# Tuning a minibinder against a Pedobacter HEPN domain-containing protein

Target, a HEPN domain-containing protein from Pedobacter: MQAHLNQALHNENFVAECCNNYPDNYFDWKVTATFYTALHLLRAFCEKREVDPGNTHYDIANSFDPRRCNNRPITQVPNFLWRSYSQIQKYSEQARYDVFLDHEVENEIQRENFKHCLILLKGLRDYFSQQGVPCVSEDAA

Starting binder, 64 residues: NQLEEDAKEFFLERIKQLTESMEEALSKASSEEDKELVFKVNAVLFKYAIDYYIEELKEIEANQ

Predicted structure:
């Protein structure tokens, strides 16, 4: 659990420094780092519950997606948990792979995606804190 | 079912957020170029929200 919490904090500190030093740039990297923050919080939650969600994004989906597994090791979690996590994951994928408009348009798209990621991450952290996973700092928010 | 209702709620909340953000950006736009940027950006953002919701509905149906 602590190794994942340390990595989540590391990623959040990067996002905080990036927001402080570059408030209007690098939203693609901010989104990507926010996704890996969410991933490590999710893995810390799994360790708190003494379950292994597997090693791949597919394994995590099978563990948390309420549509996929009746036998999943993580049970009795709210539907929004998977929905929020998977949406952050999709924003991270868009940030790395979708290039289709000019740079100014792309930057503003990524800005709005990042804003939504922060809302979703807060919801995930609030839930994980209620479940006994320590909150990471919100200094960057 | 509950999964469909949850997906609908998530979609409607995102549409509300995007609409409010777009209206604010348009109210601040002082030139035709600024307005065109707002429309281009929001065309993509609304498409993403719609695509995500459609993908959610397809996955729910496929796993019944």
């Amino acid at each position: 659990m602590q190794a994942h919490l340390n990595q989540a904090l590391h990623n959040e500190n990067f996002v905080a420094e990036c927001c402080n030093n570059y408030p209007d740039n690098y939203f693609d990297w901010k989104v990507t780092a926010t996704f890996y923050t969410a991933l490590h919080l999710l893995r810390a939650f799994c360790e708190k519950r003494e379950v292994d969600p597997g090693n791949t994004h597919y394994d995590i989906a099978n563990s948390f997606d309420p549509r996929r597994c009746n036998n999943r090791p993580i049970t009795q979690v709210p539907n929004f948990l998977w929905r929020s996590y998977s949406q952050i994951q999709k924003y991270s994928e868009q940030a790395r792979y979708d290039v289709f408009l000019d740079h100014e348009v792309e930057n503003e798209i990524q800005r709005e995606n990042f804003k939504h990621c922060l809302i979703l991450l807060k919801g995930l952290r609030d839930y994980f804190s209620q479940q006994g996973v320590p909150c990471v700092s919100e200094d960057a928010a | 079912n509950q999964l469909e209702e949850d997906a609908k709620e998530f979609f409607l909340e995102r549409i509300k957020q995007l609409t409010e953000s777009m209206e604010e950006a348009l109210s601040k736009a002082s030139s035709e170029e600024d307005k065109e940027l707002v429309f281009k950006v929001n065309a993509v953002l609304f498409k993403y929200a719609i695509d995500y919701y459609i993908e959610e509905l397809k996955e729910i149906e496929a796993n019944q």

The binder lays two helices across a mostly helical site. At one end, the target presents P66, N79 and the positively charged R67 and R83. The middle includes Q87, K90, Q94 and H116. At the other end, hydrophobic V105 and I109 sit among acidic E104, E108 and E112.

All structures and binding outcomes here are computational predictions, not measurements. Each step mutates the reference, meaning the best binder so far.

## 1. What does D6E+L37K do?

The pair is predicted to strengthen binding and becomes the reference. In helix 1, the longer E6 keeps a hydrogen bond to target N79 and adds a salt bridge to R83. In helix 2, K37 trades packing against target E104 and V105 for a salt bridge to E104. Either charge pairing could explain the gain.

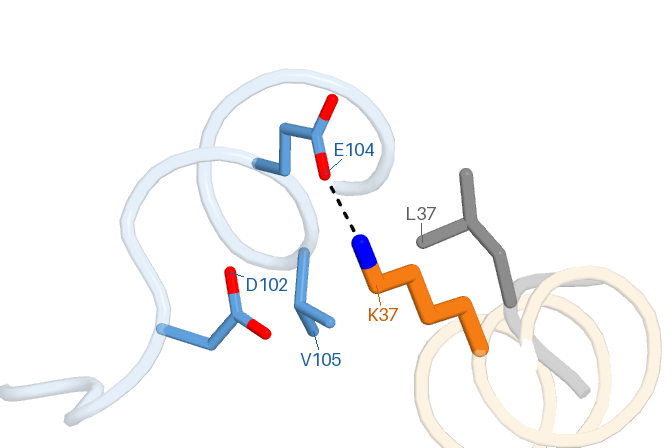
L37K near target D102, E104 and V105, with the old side chain gray, the new one orange and target residues blue. Only one of the repeated predictions is pictured each time, with dashes for its possible hydrogen bonds; only those that persist from model to model count as bonds in the text.

## 2. How does E56H fare?

This variant is predicted to bind far worse. Binder E56, in helix 2, forms salt bridges with target R67 and R83, whereas histidine hydrogen-bonds and packs with R67 alone. These arginines probably favor a negative partner.

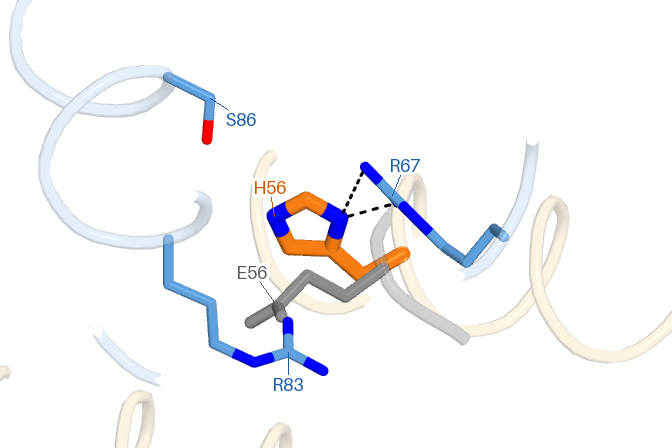
E56H beside target R67, R83 and S86.

## 3. What happens with Y52F+E56Q?

Predicted binding weakens sharply. The mutations remove the hydroxyl that bonds to target S86 and the R83 backbone, along with the charge that pairs with R67 and R83. The variant cannot be placed reliably, so its contacts are unknown.

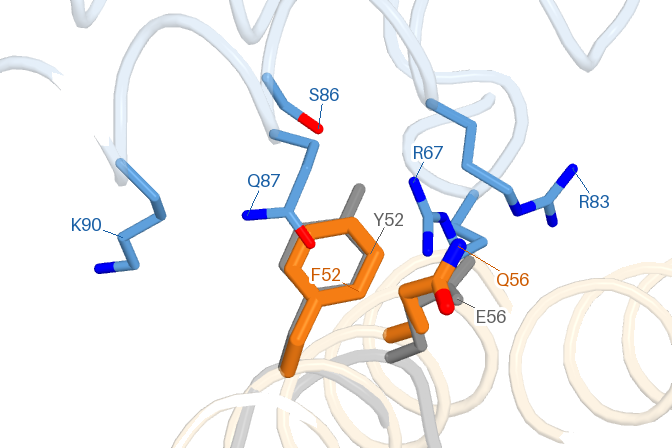
Y52F+E56Q overlaid on the reference pose, near target R67, R83 and S86.

## 4. What is the effect of E6R+E59D?

The pair is predicted to weaken binding greatly, and no dependable binding geometry emerges. Binder R6 may repel target R83, which E6 attracts. The shorter D59 might also miss the salt bridge that E59 makes with target R68.

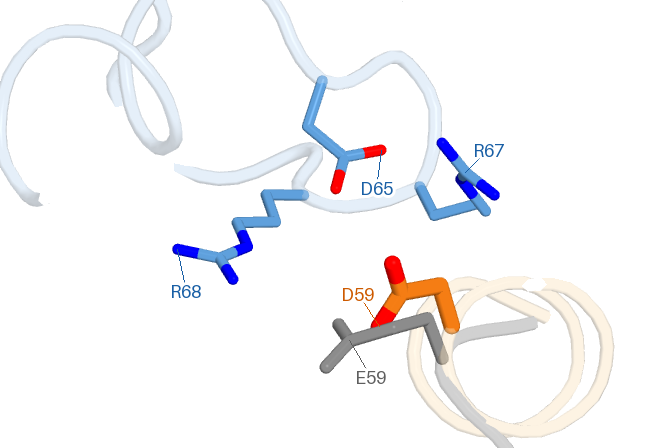
E59D overlaid on the reference pose, near target D65, R67 and R68.

## 5. How does K37E affect binding?

It is predicted to weaken binding. The salt bridge to target E104 disappears, and the new glutamate lies near acidic D102 and E104. Repulsion plausibly outweighs its packing against target V105.

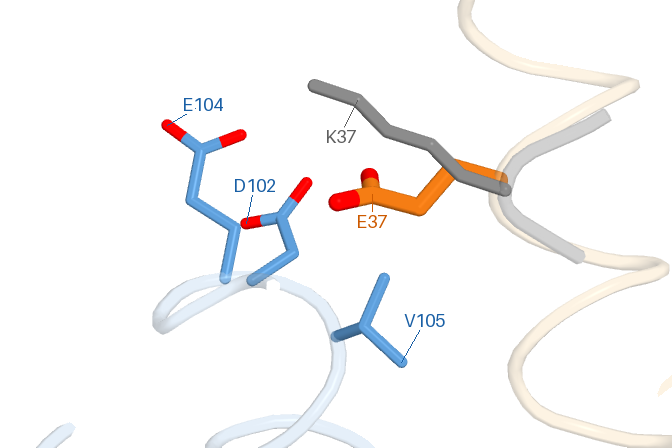
K37E beside target D102, E104 and V105.

## 6. What comes of L3F+E6M?

The design is predicted to bind much worse. Binder F3 keeps target P66 but exchanges R67 and N79 for N71. M6 still rests against target N79, without the hydrogen bond or the R83 salt bridge. Those polar losses are a likely cause, though F3 may contribute.

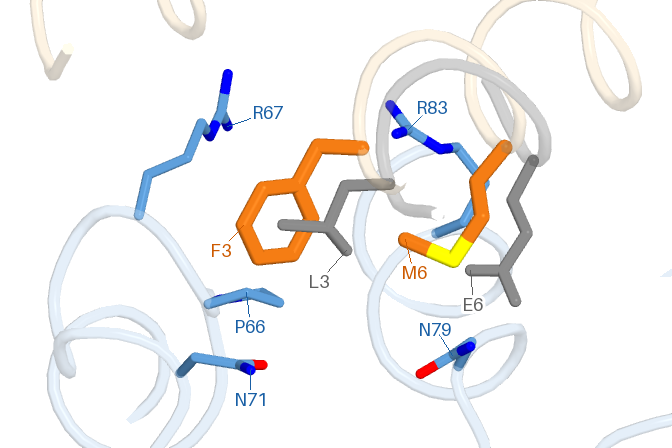
L3F+E6M among target P66, N71, N79 and R83.

## 7. What does Y52F do alone?

It is predicted to weaken binding greatly. The ring, in helix 2, still lies against target Q87, but the hydrogen bonds to S86 and the R83 backbone vanish. Farther away, binder S21 loses its bond to target E112. The hydroxyl seems important, though not necessarily through those particular partners.

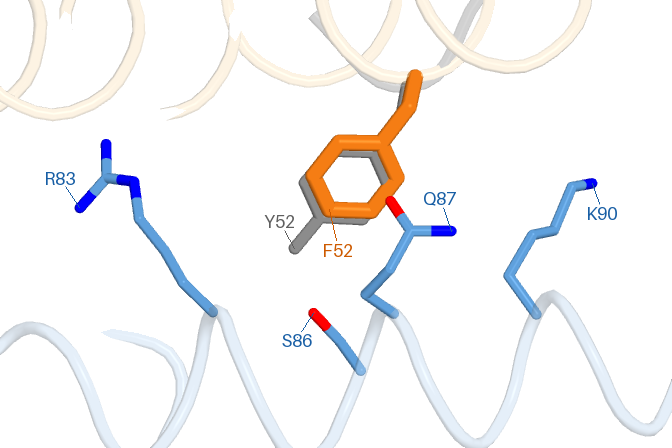
Y52F with target R83, S86, Q87 and K90.

## 8. How does L3E+S27E compare?

Predicted binding is about unchanged, and the reference stays. Binder E3 only grazes the target where leucine packs against P66, R67 and N79, while position 27 has no lasting contact either way. Binder Y52 loses its hydrogen bonds, but new ones from R14, S21 and Y48 may compensate.

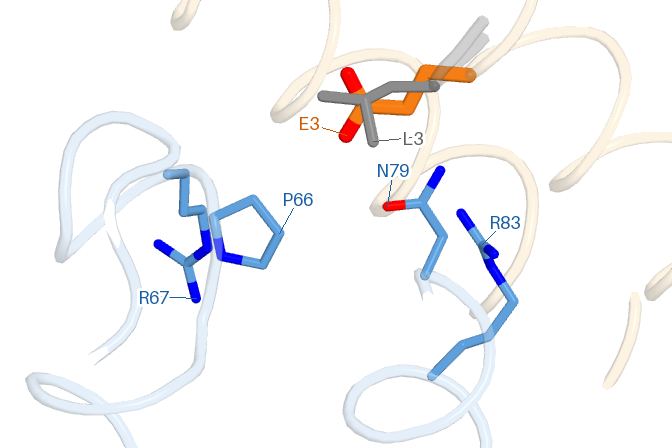
L3E near target P66, R67, N79 and R83.

## 9. What follows from E55D+I60V?

Much worse binding is predicted. Both helix 2 side chains shorten. Position 55 has little contact before or after, while V60 loses isoleucine's packing against target R67. That loss may matter, but neither mutation is tested alone.

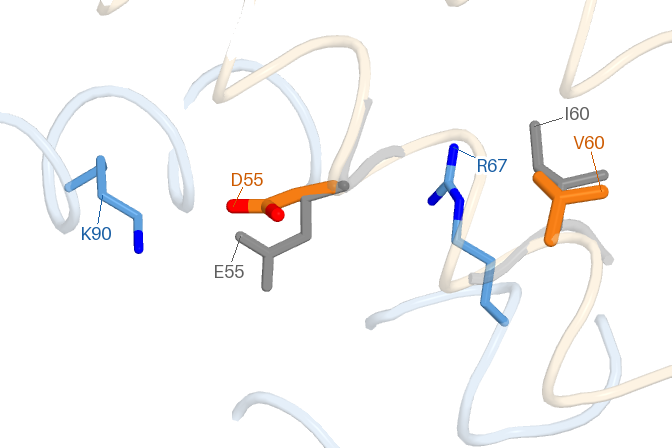
E55D+I60V with target R67 and K90.

## 10. How does Y48R fare?

This variant is predicted to bind better and becomes the reference, carrying D6E+L37K forward. In helix 2, tyrosine packs against target Q94 and D98 and hydrogen-bonds to D98. Arginine forms a salt bridge with D98 and a hydrogen bond to Q94, probably a better match for this acidic, polar spot. Binder Y52 also shifts its hydrogen bonding from target R83 and S86 to Q94.

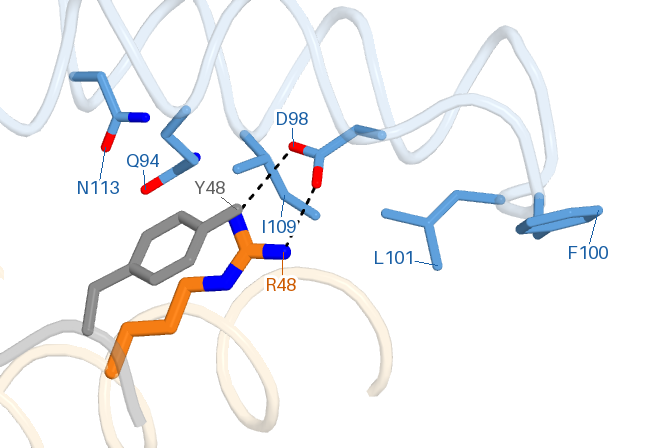
Y48R among target Q94, D98 and their neighbors.

## 11. What does R48N+E56M do?

Together they are predicted to weaken binding severely. The short N48 only brushes target Q94 and loses the D98 salt bridge. M56 gives up the bridge to target R83 and finds no stable partner. Losing either charge could be responsible.

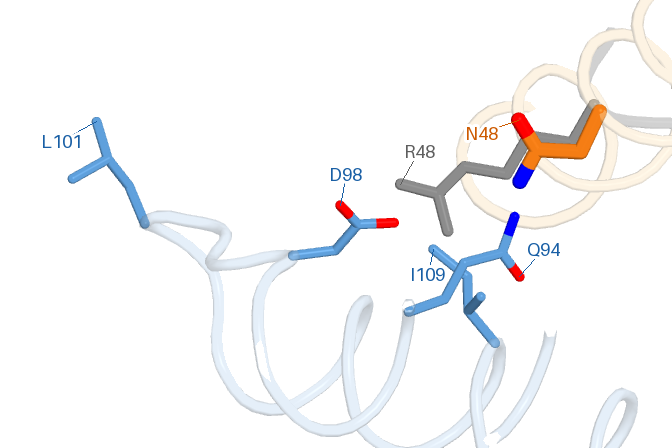
R48N near target Q94, D98, L101 and I109.

## 12. What happens with K37Y?

The variant is predicted to bind worse. Tyrosine leans on target V105 but cannot replace lysine's salt bridge to E104. As in step 5, packing seems a poor substitute for positive charge.

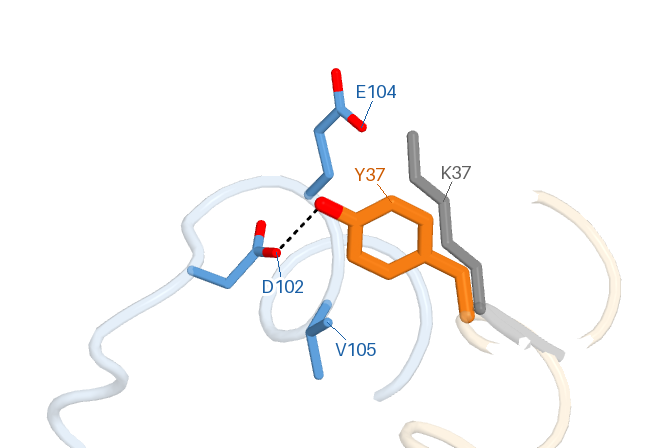
K37Y beside target D102, E104 and V105.

## 13. How does E6H affect binding?

A large drop in binding is predicted. Histidine retains the hydrogen bond and packing with target N79 but loses the R83 salt bridge. This single mutation suggests that the charge of binder E6 matters.

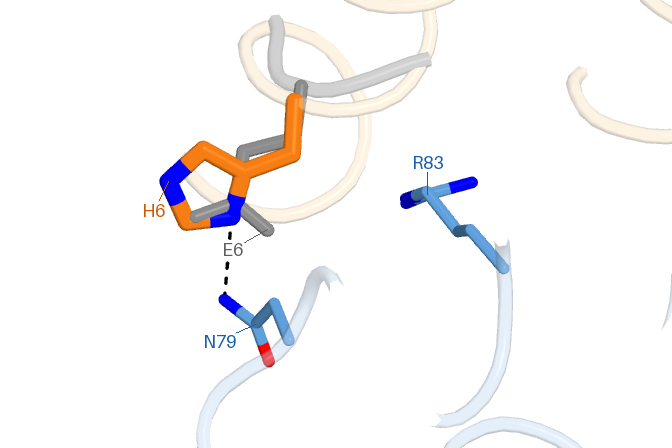
E6H with target N79 and R83.

## 14. What is the effect of E6Q?

It is predicted to weaken binding. Glutamine resembles glutamate in shape and still packs against target N79, but the hydrogen bond and R83 salt bridge are gone, again pointing to charge. The contacts do not explain why histidine costs more.

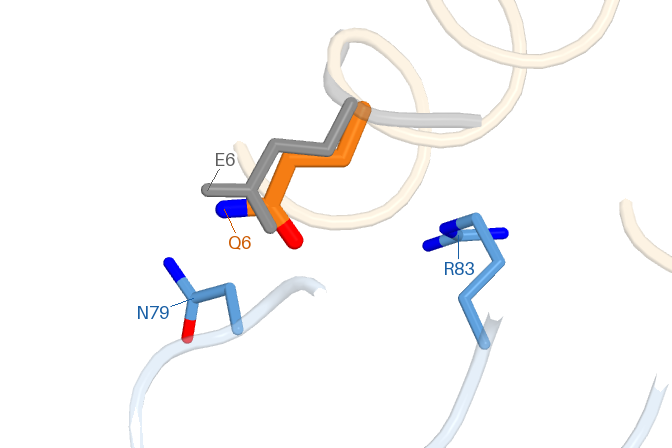
E6Q with target N79 and R83.

## 15. What comes of L45D+I60P?

The design is predicted to bind far worse, with no trustworthy placement on the target. Binder L45 packs against target I109 and E112, so aspartate would put a charge beside a hydrophobic group and another acid. Proline may distort helix 2 where I60 meets target R67.

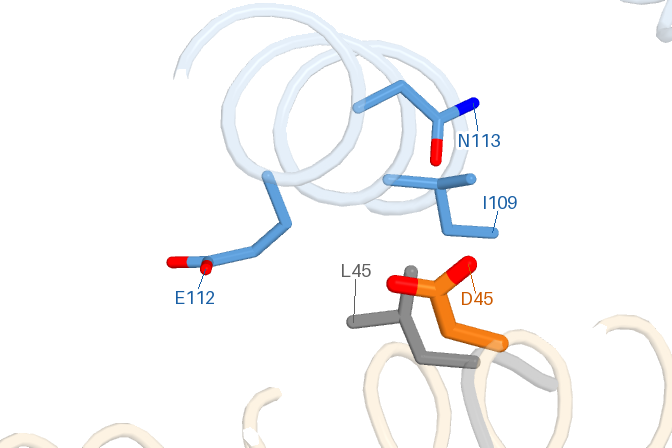
L45D overlaid on the reference pose, near target I109, E112 and N113.

## 16. How does L45N compare?

Predicted binding is much weaker. Asparagine is close to leucine in size, yet makes only glancing contact with target I109, E112 and N113. Even a neutral polar group seems unable to replace the hydrophobic packing here.

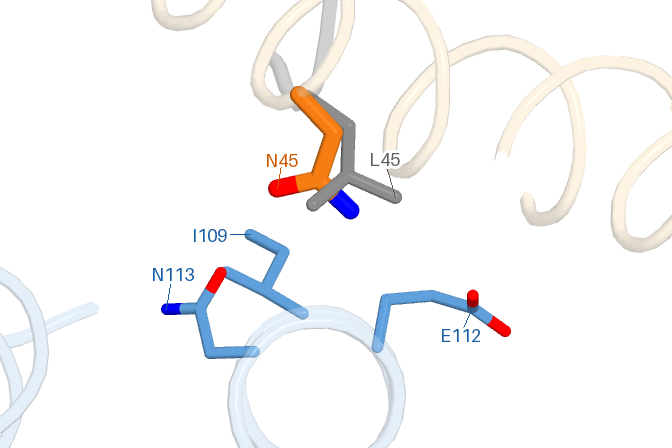
L45N beside target I109, E112 and N113.

## 17. What follows from R14S+K40E?

The pair is predicted to weaken binding. In helix 1, the small S14 loses arginine's hydrogen bond and packing with target H116. In helix 2, E40 keeps lysine's contact with target V105 but brings negative charge near D102. Lost reach and added repulsion may both contribute.

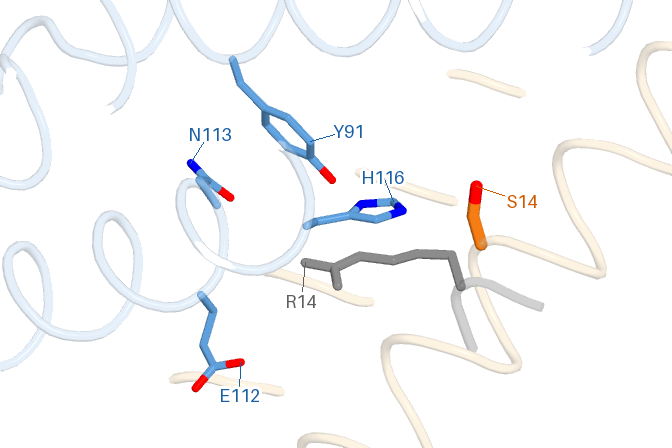
R14S among target Y91, E112, N113 and H116.

## 18. What does E59R do?

This variant is predicted to bind far worse. Binder position 59, late in helix 2, still packs against target R67, but now sets one positive charge beside another. Repulsion is the likely cause.

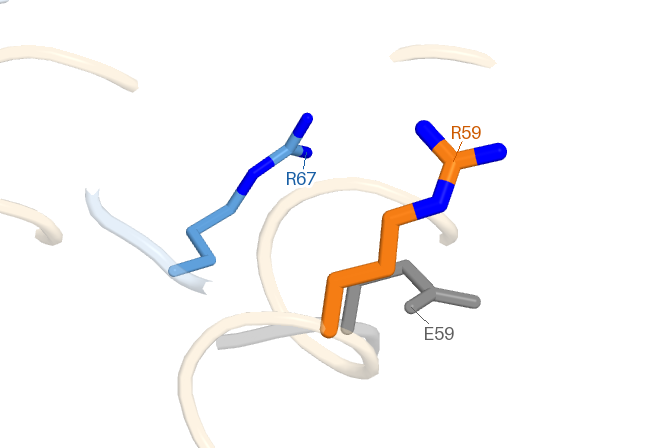
E59R beside target R67.

## 19. How does E6L+V41I fare?

The combination is predicted to weaken binding greatly. L6 keeps only packing against target N79, losing the hydrogen bond and R83 salt bridge. In helix 2, I41 retains target V105 and E108 but loses I109. Other position 6 results suggest the missing charge could suffice, leaving the effect of V41I unclear.

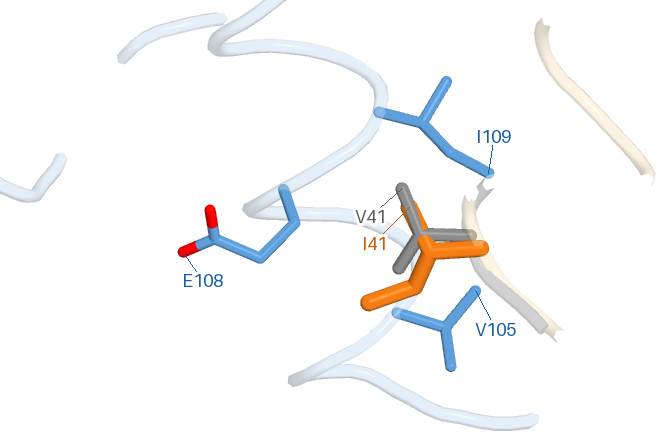
V41I with target V105, E108 and I109.

## What does this target want from a binder?

The best design is the step 10 reference, D6E+L37K+Y48R. It is predicted to bind far better than the start, with a confidently modelled interface.

Final binder: NQLEEEAKEFFLERIKQLTESMEEALSKASSEEDKEKVFKVNAVLFKRAIDYYIEELKEIEANQ

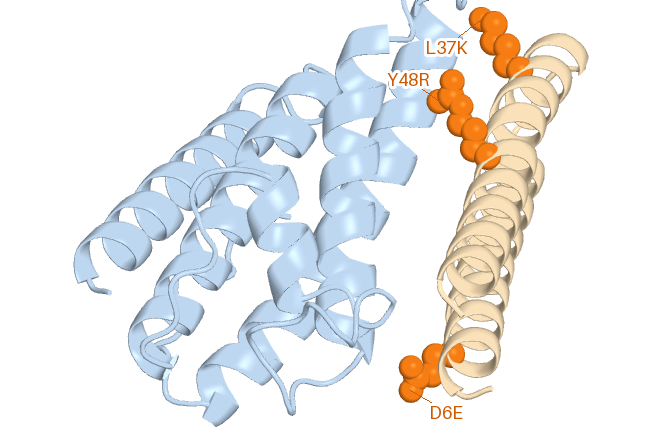
The final complex, with the target pale blue, the binder pale orange and the D6E+L37K+Y48R side chains as orange spheres.

The predictions favor charges matched to each part of the site. Glutamates at binder positions 6, 56 and 59 face the target's R83 and R67 region, while positive side chains, K37 and R48, pair with target E104 and D98.

They also favor hydrophobic L45 against target I109, and a tyrosine with its hydroxyl at position 52. Binder R14 against target H116 and I60 against target R67 look worth keeping, though that evidence comes from paired mutations. Binder F10, V41 and V44 add packing and S21 adds hydrogen bonds, but none is tested alone.

The predictions disfavor removing the charges at binder positions 6, 37 and 56, placing like charges near target R67 or E104, making position 45 polar, and trimming Y52 to phenylalanine.